Editing a nanobody against an alkyl sulfatase C-terminal domain-containing protein

The target is the alkyl sulfatase C-terminal domain-containing protein from a Euryarchaeota archaeon.

Target sequence: MEIGEELRRTIEKFVGEVNNNERVQKLIRKWSSVVNIWGRDIDEGYILEVQNGKVISVRKAASKDDATVKVIGDTATLIRMFNGKEKIAHLYLDGVIETYGSERDQIVLDAIARLLWS

Starting nanobody, numbered sequentially along the chain: QVQLQESGGGLVQAGGSLRLSCAASGSTSSIYIVGWYRQAPGKLRELVAAIYNDGDTVYADSVKGRFTISRDNAKNTVYLQMNSLKAEDTAVYYCNAYAFEDDGLESYWGQGTQVTVSS

Predicted starting complex, target first:
Amino acid sequence: MEIGEELRRTIEKFVGEVNNNERVQKLIRKWSSVVNIWGRDIDEGYILEVQNGKVISVRKAASKDDATVKVIGDTATLIRMFNGKEKIAHLYLDGVIETYGSERDQIVLDAIARLLWS
Amino acid sequence: QVQLQESGGGLVQAGGSLRLSCAASGSTSSIYIVGWYRQAPGKLRELVAAIYNDGDTVYADSVKGRFTISRDNAKNTVYLQMNSLKAEDTAVYYCNAYAFEDDGLESYWGQGTQVTVSS
């Protein structure tokens, strides 16, 4: 399996989990954002469009700057992170990934991940 | 719904120690994360350390091994133990909390406490 395809499948699985988890849905029901998840080693990424807590679309990103909220890292790291094997805040503070966006958006993303795999 | 009160700042010589306290009141059971931020004159505010409701902790590289964040749930207080202080640690330190509210995560800030490290 190509690593880019594994990233896509990982993101699609994550989106399904977000949309179907009651605890996550309660947390984010009034949250809307557009999030670019970008694999910098392959120059490929995916845009998650979130409206009122639901991820309503996943599309291939045109570039790393295709949204102002971004999670940028090596694709293998992103795969581990969106499968619950790594924590966003630890990776960010260790400089392994870059995160951009408001503090609120970044905390919400971290909270979603922690609620899914708690 | 959450109020934060910082204390413990002051003047200390390089190599010394201080312990900051962040006492939380109000709807404290809904707190998800408590963080310490600092801002030096002319610089952007930066995260120093944070502690999650599950006890996980994170630290900025510049303070690892010197600072320890901890929590006393009985007192609803988060501490930042700062050891081996350096002049570069001089800043206003702010306590921040995010709490689970009906409308998602809400942010709360303390007033800030000055830490000054003299050489």
């Amino acid at each position: 399996m190509e690593i880019g395809e594994e990233l896509r499948r990982t993101i699609e699985k994550f989106v399904g989990e977000v949309n179907n988890n009651e605890r996550v849905q309660k947390l984010i029901r009034k949250w809307s954002s557009v999030v670019n998840i970008w694999g910098r080693d392959i120059d490929e990424g995916y845009i998650l469009e979130v409206q009122n807590g639901k991820v309503i679309s996943v599309r291939k990103a045109a570039s790393k700057d295709d949204a102002t909220v971004k999670v940028i890292g090596d694709t293998a790291t992103l795969i581990r992170m969106f499968n619950g094997k790594e924590k966003i805040a630890h990776l960010y503070l260790d400089g392994v990934i870059e995160t951009y966006g408001s503090e609120r958006d970044q905390i919400v993303l971290d909270a979603i991940a922690r609620l899914l795999w708690s | 719904q959450v109020q934060l009160q910082e204390s413990g700042g002051g003047l200390v010589q390089a190599g010394g120690s201080l312990r900051l306290s962040c006492a939380a009141s109000g709807s404290t059971s809904s707190i998800y994360i408590v963080g310490w931020y600092r801002q030096a004159p002319g610089k952007l505010r930066e995260l120093v350390a944070a502690i999650y409701n599950d006890g996980d902790t994170v630290y900025a590289d510049s303070v690892k091994g010197r600072f320890t964040i901890s929590r006393d749930n009985a007192k609803n207080t988060v501490y930042l133990q700062m050891n081996s202080l350096k002049a570069e640690d001089t800043a206003v330190y702010y306590c921040n909390a995010y709490a689970f509210e009906d409308d998602g995560l809400e942010s709360y800030w303390g007033q800030g406490t000055q830490v000054t490290v003299s050489s």

All structures and binding changes here are computed predictions, not laboratory measurements.

The first mutant is Tyr98Trp, in the binder's CDR3, where the tyrosine rests against Arg104 and Ile107 on a target helix. Carrying Tyr98Trp, the binder is predicted to attach more firmly, and this becomes the parent for further edits. The tryptophan keeps those contacts and also reaches target Glu103, which loses its salt bridge to binder Arg45. The larger ring probably covers enough extra helix surface to outweigh that loss.

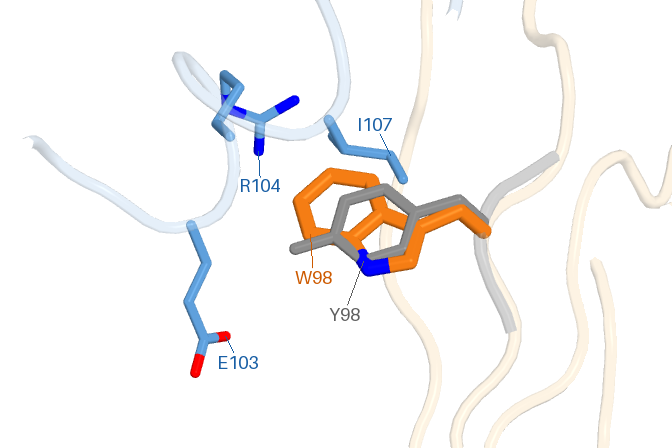
Tyr98Trp, with the old side chain in gray, the new one in orange, and target Glu103, Arg104 and Ile107 in blue. Throughout, dashed lines are the polar contacts of just the one model drawn; the text follows the consensus of the predictions, so the two can differ.

Next comes Tyr32Arg + Asp102Gln + Glu106Arg. Tyr32, in CDR1, lies against target Ile107, Ala111 and Arg114 and hydrogen-bonds to Asp110. In CDR3, Asp102 has a backbone hydrogen bond with target Arg29, and Glu106 pairs with target Arg104. Relative to the parent, these edits seem to strongly disfavor complex formation in the prediction. No reliable binding position emerges, so I can only suspect that added positive charge suits this arginine-rich surface poorly.

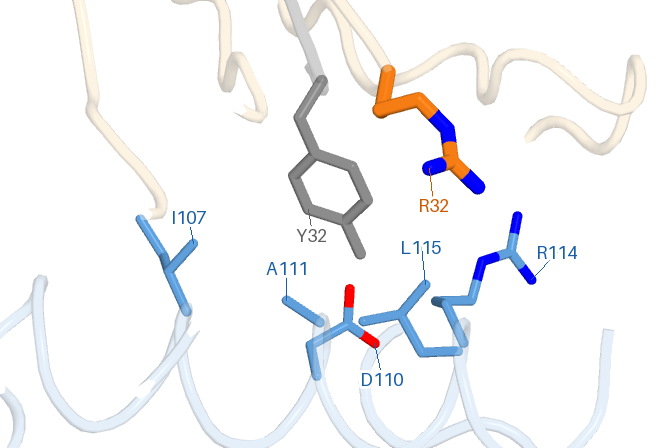
Tyr32Arg with target Ile107, Asp110, Ala111, Arg114 and Leu115.

Tyr52Ala + Asp102Glu + Gly104Leu changes a CDR2 tyrosine that hydrogen-bonds to target Asp110 and leans on Arg114, the aspartate bonded to target Arg29, and a CDR3 glycine grazing target Leu27. If I had to sum up the prediction, it'd be much worse. Ala52 retains only the contact with target Arg114, Glu102 and Leu104 merely brush the target, and binder Leu105 leaves target Leu27. Losing the ring plausibly matters, but the CDR3 edits may share the cost.

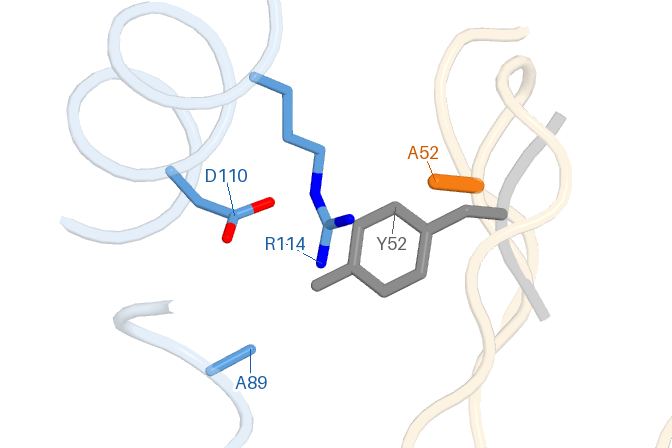
Tyr52Ala with target Ala89, Asp110 and Arg114.

Glu106Gln neutralizes the binder's partner for target Arg104. Predicted affinity is similar to that of the parent, which stays in place. The glutamine only skims that arginine, suggesting that the salt bridge contributes little overall, as is common when charges can be satisfied by water instead.

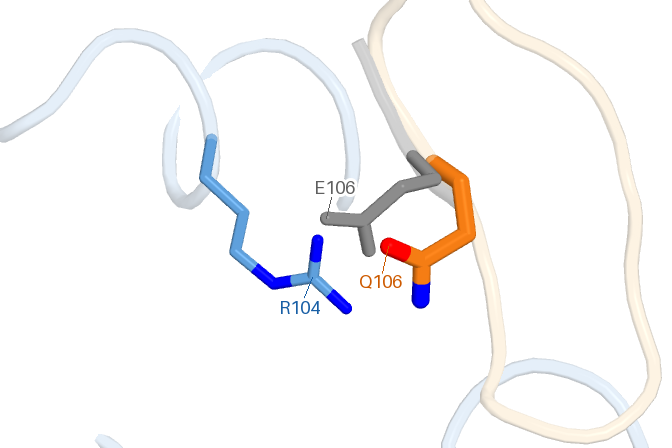
Glu106Gln beside target Arg104.

Asp56His alters a CDR2 residue that forms salt bridges with target Lys87 and Arg114 and a hydrogen bond with His90. The predicted effect on binding is strongly negative. The histidine hardly engages target Lys87 or Arg114, and the bond to His90 is gone. A small anion probably fits among these basic groups in a way that a larger, mostly neutral ring cannot.

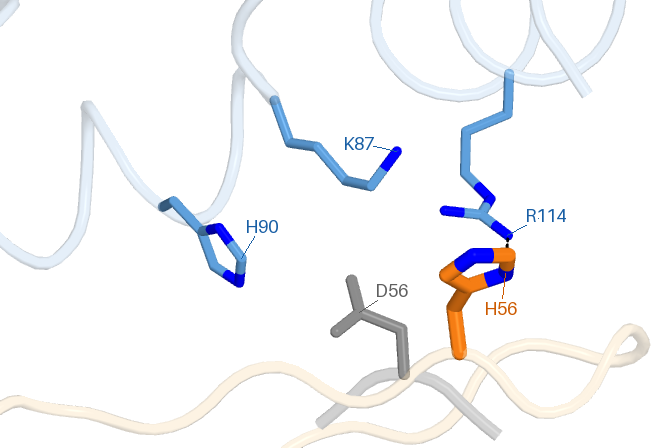
Asp56His with target Lys87, His90 and Arg114.

Asp56Asn + Val58Leu + Asp102Tyr changes the same aspartate, a nearby CDR2 valine sitting on target His90 and Leu93, and the CDR3 partner of target Arg29. With these edits, the binder is expected to attach far less firmly. Leu58 adds contact with target Ala89 and Tyr102 preserves the backbone bond, but Asn56 loses the aspartate's polar network. Since asparagine is nearly the same shape, I suspect the missing charge, though this mutant doesn't isolate it.

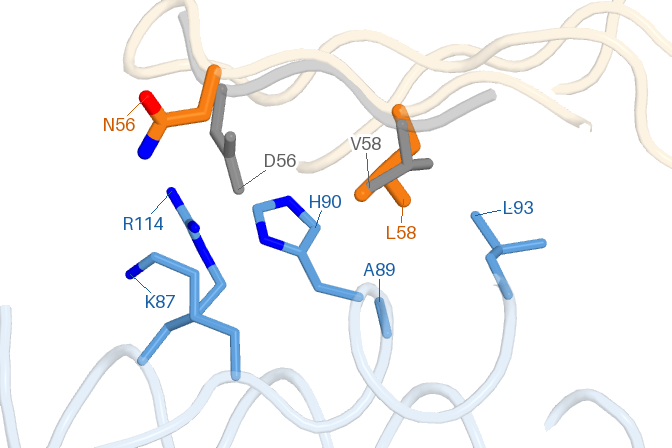
Val58Leu and Asp56Asn with target Lys87, Ala89, His90, Leu93 and Arg114.

Tyr52Gly, on its own, replaces the ring that meets target Asp110 and Arg114. Compared with the parent, it appears to heavily disfavor the modelled complex. The glycine makes no lasting contact, and new hydrogen bonds from binder Tyr32 to target Ala111 and Arg114 do not compensate. The tyrosine at 52 looks like an anchor, although glycine may also loosen the loop.

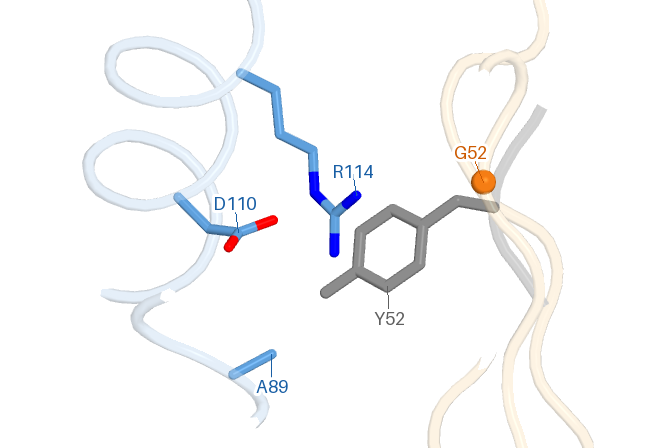
Tyr52Gly with target Ala89, Asp110 and Arg114.

Gly104Ile puts a branched side chain where CDR3 passes lightly over target Leu27. In a word, the prediction is worse. The isoleucine settles against target Lys30, but binder Asp103 loses its salt bridge to that lysine and binder Leu105 comes off target Leu27. The added bulk seems to rearrange the loop at its neighbors' expense.

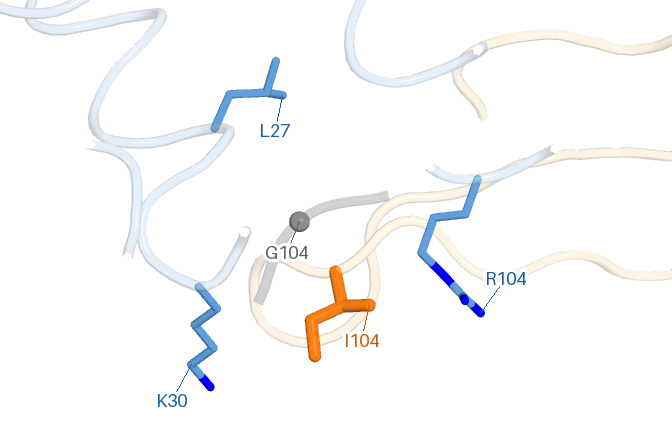
Gly104Ile with target Leu27, Lys30 and Arg104.

Tyr32Glu + Asp102Ser + Asp103Ser swaps the CDR1 ring over target Ile107, Ala111 and Arg114, along with the CDR3 aspartates that engage target Arg29 and Lys30. This mutant's predicted affinity is lower than the parent's. Glu32 only grazes target Arg114, Ser102 makes glancing contacts, and Ser103 holds nothing steadily. Lost ring packing and lost salt bridges could both contribute.

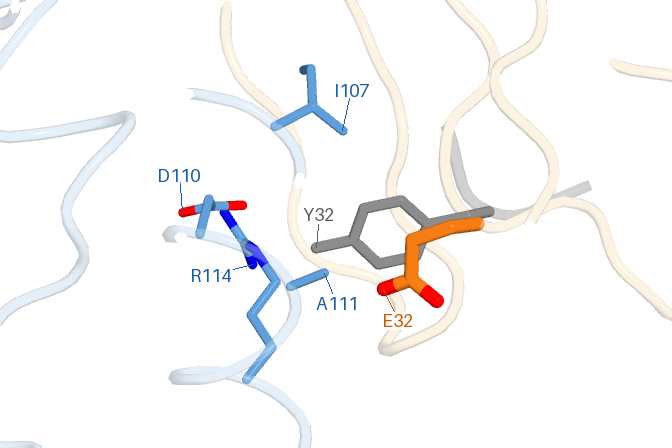
Tyr32Glu with target Ile107, Asp110, Ala111 and Arg114.

Tyr32Phe removes just the hydroxyl that hydrogen-bonds to target Asp110. The computed effect on binding is positive, and the edit joins Trp98 in the parent. The ring still covers target Ile107, Ala111 and Arg114. Packing seems to be what counts here, and the hydrogen bond may not have repaid the cost of stripping water from the hydroxyl.

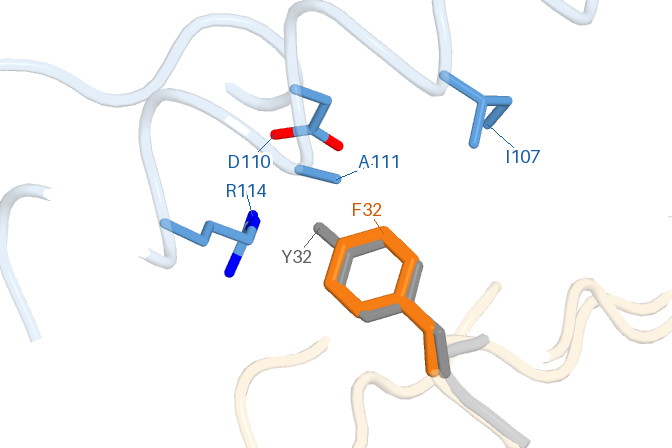
Tyr32Phe with target Ile107, Asp110, Ala111 and Arg114.

Phe32Gly + Asp56Met + Val58Thr replaces that ring, the aspartate between target Lys87 and Arg114, and the valine on target His90 and Leu93. Carrying all three, the binder is predicted to hold on much less firmly. It cannot be placed with confidence, so there are no new contacts to read. Presumably the edits weaken the CDR1 and CDR2 footholds together.

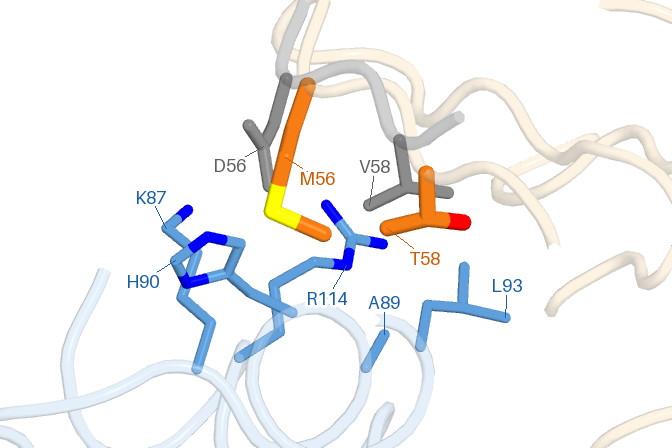
Asp56Met and Val58Thr with target Lys87, Ala89, His90, Leu93 and Arg114.

Phe32Leu offers target Ile107, Ala111 and Arg114 an aliphatic side chain in place of the ring. Relative to the parent, it is predicted to disfavor complex formation. The leucine leaves that patch and only brushes target Leu27. Hydrophobicity alone seems insufficient without the reach and flat face of a ring.

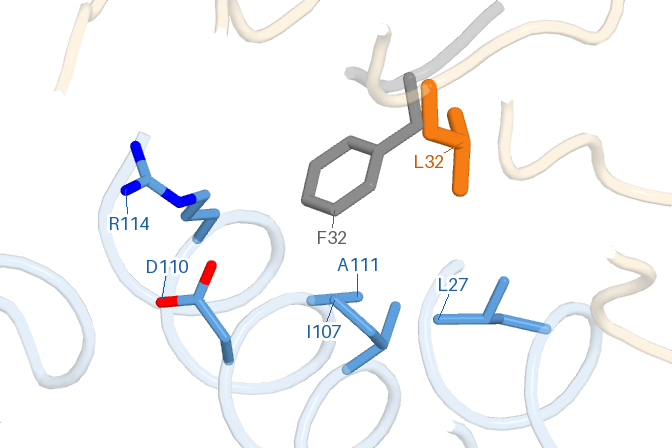
Phe32Leu with target Leu27, Ile107, Asp110, Ala111 and Arg114.

Glu106Tyr returns to the glutamate paired with target Arg104. My one-word summary of the prediction would be worse. The tyrosine finds no stable contact with the target. Glutamine gave up the same salt bridge without a penalty, so the contacts don't explain this result; perhaps the loop accommodates a bulky ring poorly.

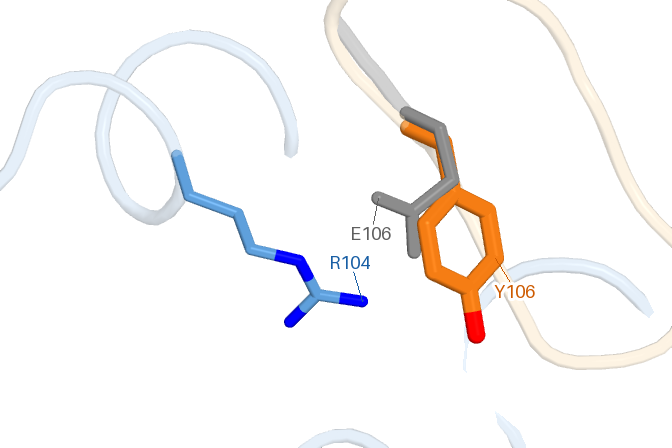
Glu106Tyr beside target Arg104.

Phe32Tyr + Asp56Thr + Val58Ala restores the hydroxyl near target Asp110 and changes the CDR2 pair facing target Lys87, His90, Leu93 and Arg114. Computed affinity is far lower than the parent's. Tyr32 hydrogen-bonds to target Asp110 and Arg114, but Thr56 simply rests on target Lys87, and Ala58 falls short of target Leu93. Tyrosine was already the less favored ring, and the lost charge and packing in CDR2 probably deepen the drop.

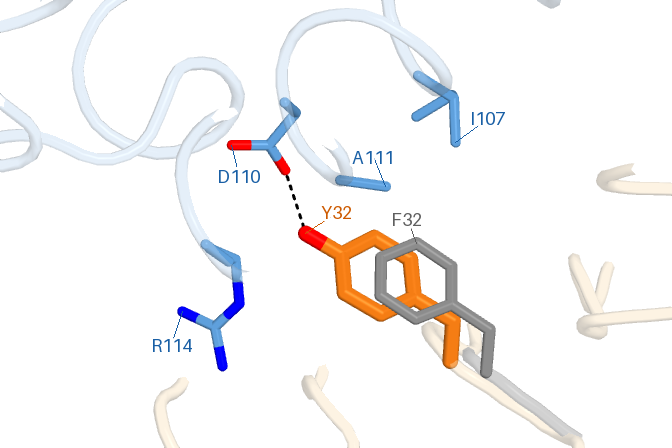
Phe32Tyr with target Ile107, Asp110, Ala111 and Arg114.

Ser30Asp + Val58Ile + Ser107Glu changes serines in CDR1 and CDR3 that have no regular target partner, plus the valine on target His90 and Leu93. The modelled effect on binding is positive, and all three edits pass into the parent. Ile58 extends to target Ala89, while binder Ile33 and Phe100 pick up target Ile107 and Leu115, respectively. Asp30 stays out of contact, and Glu107 sits near the like-charged target Glu103, which binder Trp98 no longer touches. Fuller hydrophobic packing is a plausible reason, but no single edit can take the credit.

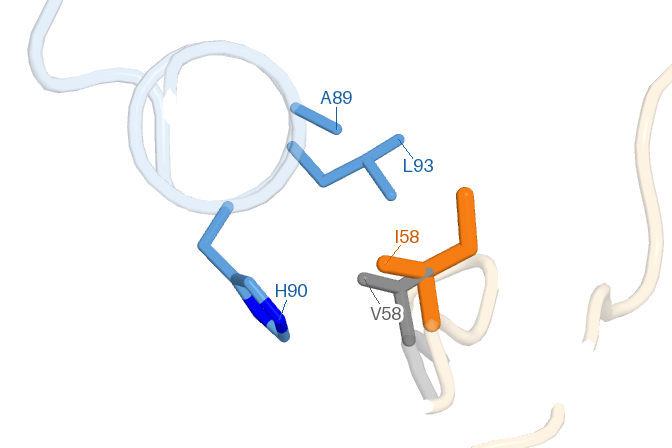
Val58Ile with target Ala89, His90 and Leu93.

Phe32Glu substitutes an acid for the ring on target Ile107, Ala111 and Arg114. With this edit, the binder is expected to attach less firmly. The glutamate makes only a glancing contact with target Arg23, and binder Tyr52 loses its hold on target Asp110. A carboxylate is probably unwelcome on a partly nonpolar patch beside that aspartate.

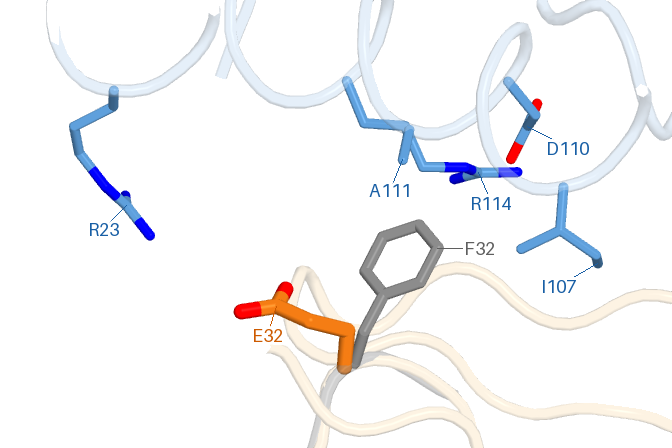
Phe32Glu with target Arg23, Ile107, Asp110, Ala111 and Arg114.

Tyr52Glu puts an acid where the CDR2 ring meets target Asp110 and Arg114. Relative to the parent, it is predicted to sharply disfavor complex formation. No dependable arrangement of the complex emerges. As with alanine and glycine here, the missing ring is the likely cause, perhaps compounded by repulsion from target Asp110.

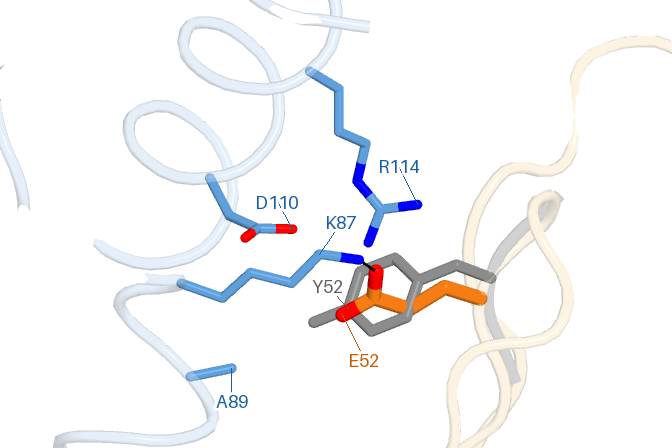
Tyr52Glu with target Lys87, Ala89, Asp110 and Arg114.

The best design overall carries Ser30Asp + Tyr32Phe + Val58Ile + Tyr98Trp + Ser107Glu. It is predicted to bind far better than the starting nanobody, with a confidently modelled interface.

Final sequence: QVQLQESGGGLVQAGGSLRLSCAASGSTSDIFIVGWYRQAPGKLRELVAAIYNDGDTIYADSVKGRFTISRDNAKNTVYLQMNSLKAEDTAVYYCNAWAFEDDGLEEYWGQGTQVTVSS

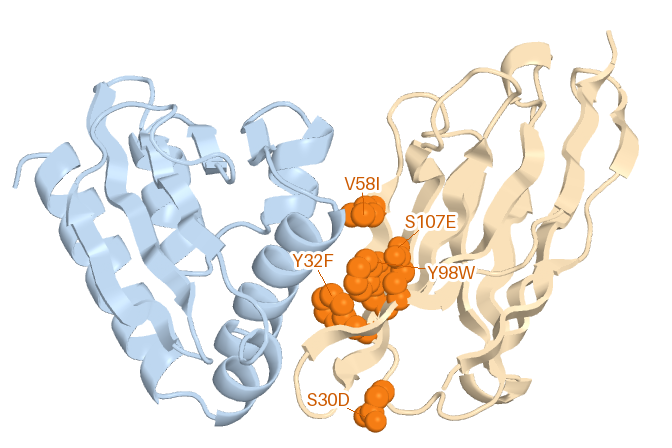
The final complex, with the target in pale blue, the binder in pale orange, and side chains that differ from the start as orange spheres.

The predictions favor a binder that lays aromatic rings along the target helix from Arg104 to Arg114: phenylalanine at 32, tyrosine at 52 and tryptophan at 98. They also favor aspartate at 56, among target Lys87, His90 and Arg114. Every mutant that replaces binder Tyr52 or Asp56 fares far worse, including the single edits. Binder position 58 appears suited to a branched hydrophobic side chain over target Ala89, His90 and Leu93, although isoleucine is only tested alongside other edits. Around this core, binder Phe100 and Leu105 cover target Leu27, while binder Asp54, Lys64 and Asp103 pair with target Arg114, Asp94 and Arg29, respectively.

On the binder, the predictions argue against giving up the rings at 32 and 52, removing the charge at 56, or adding bulk at Gly104, and position 106 tolerates glutamine better than tyrosine. They do not reward every polar contact: the hydroxyl at 32 and the salt bridge from 106 both appear dispensable, while the rings and the well-placed Asp56 are the features to keep.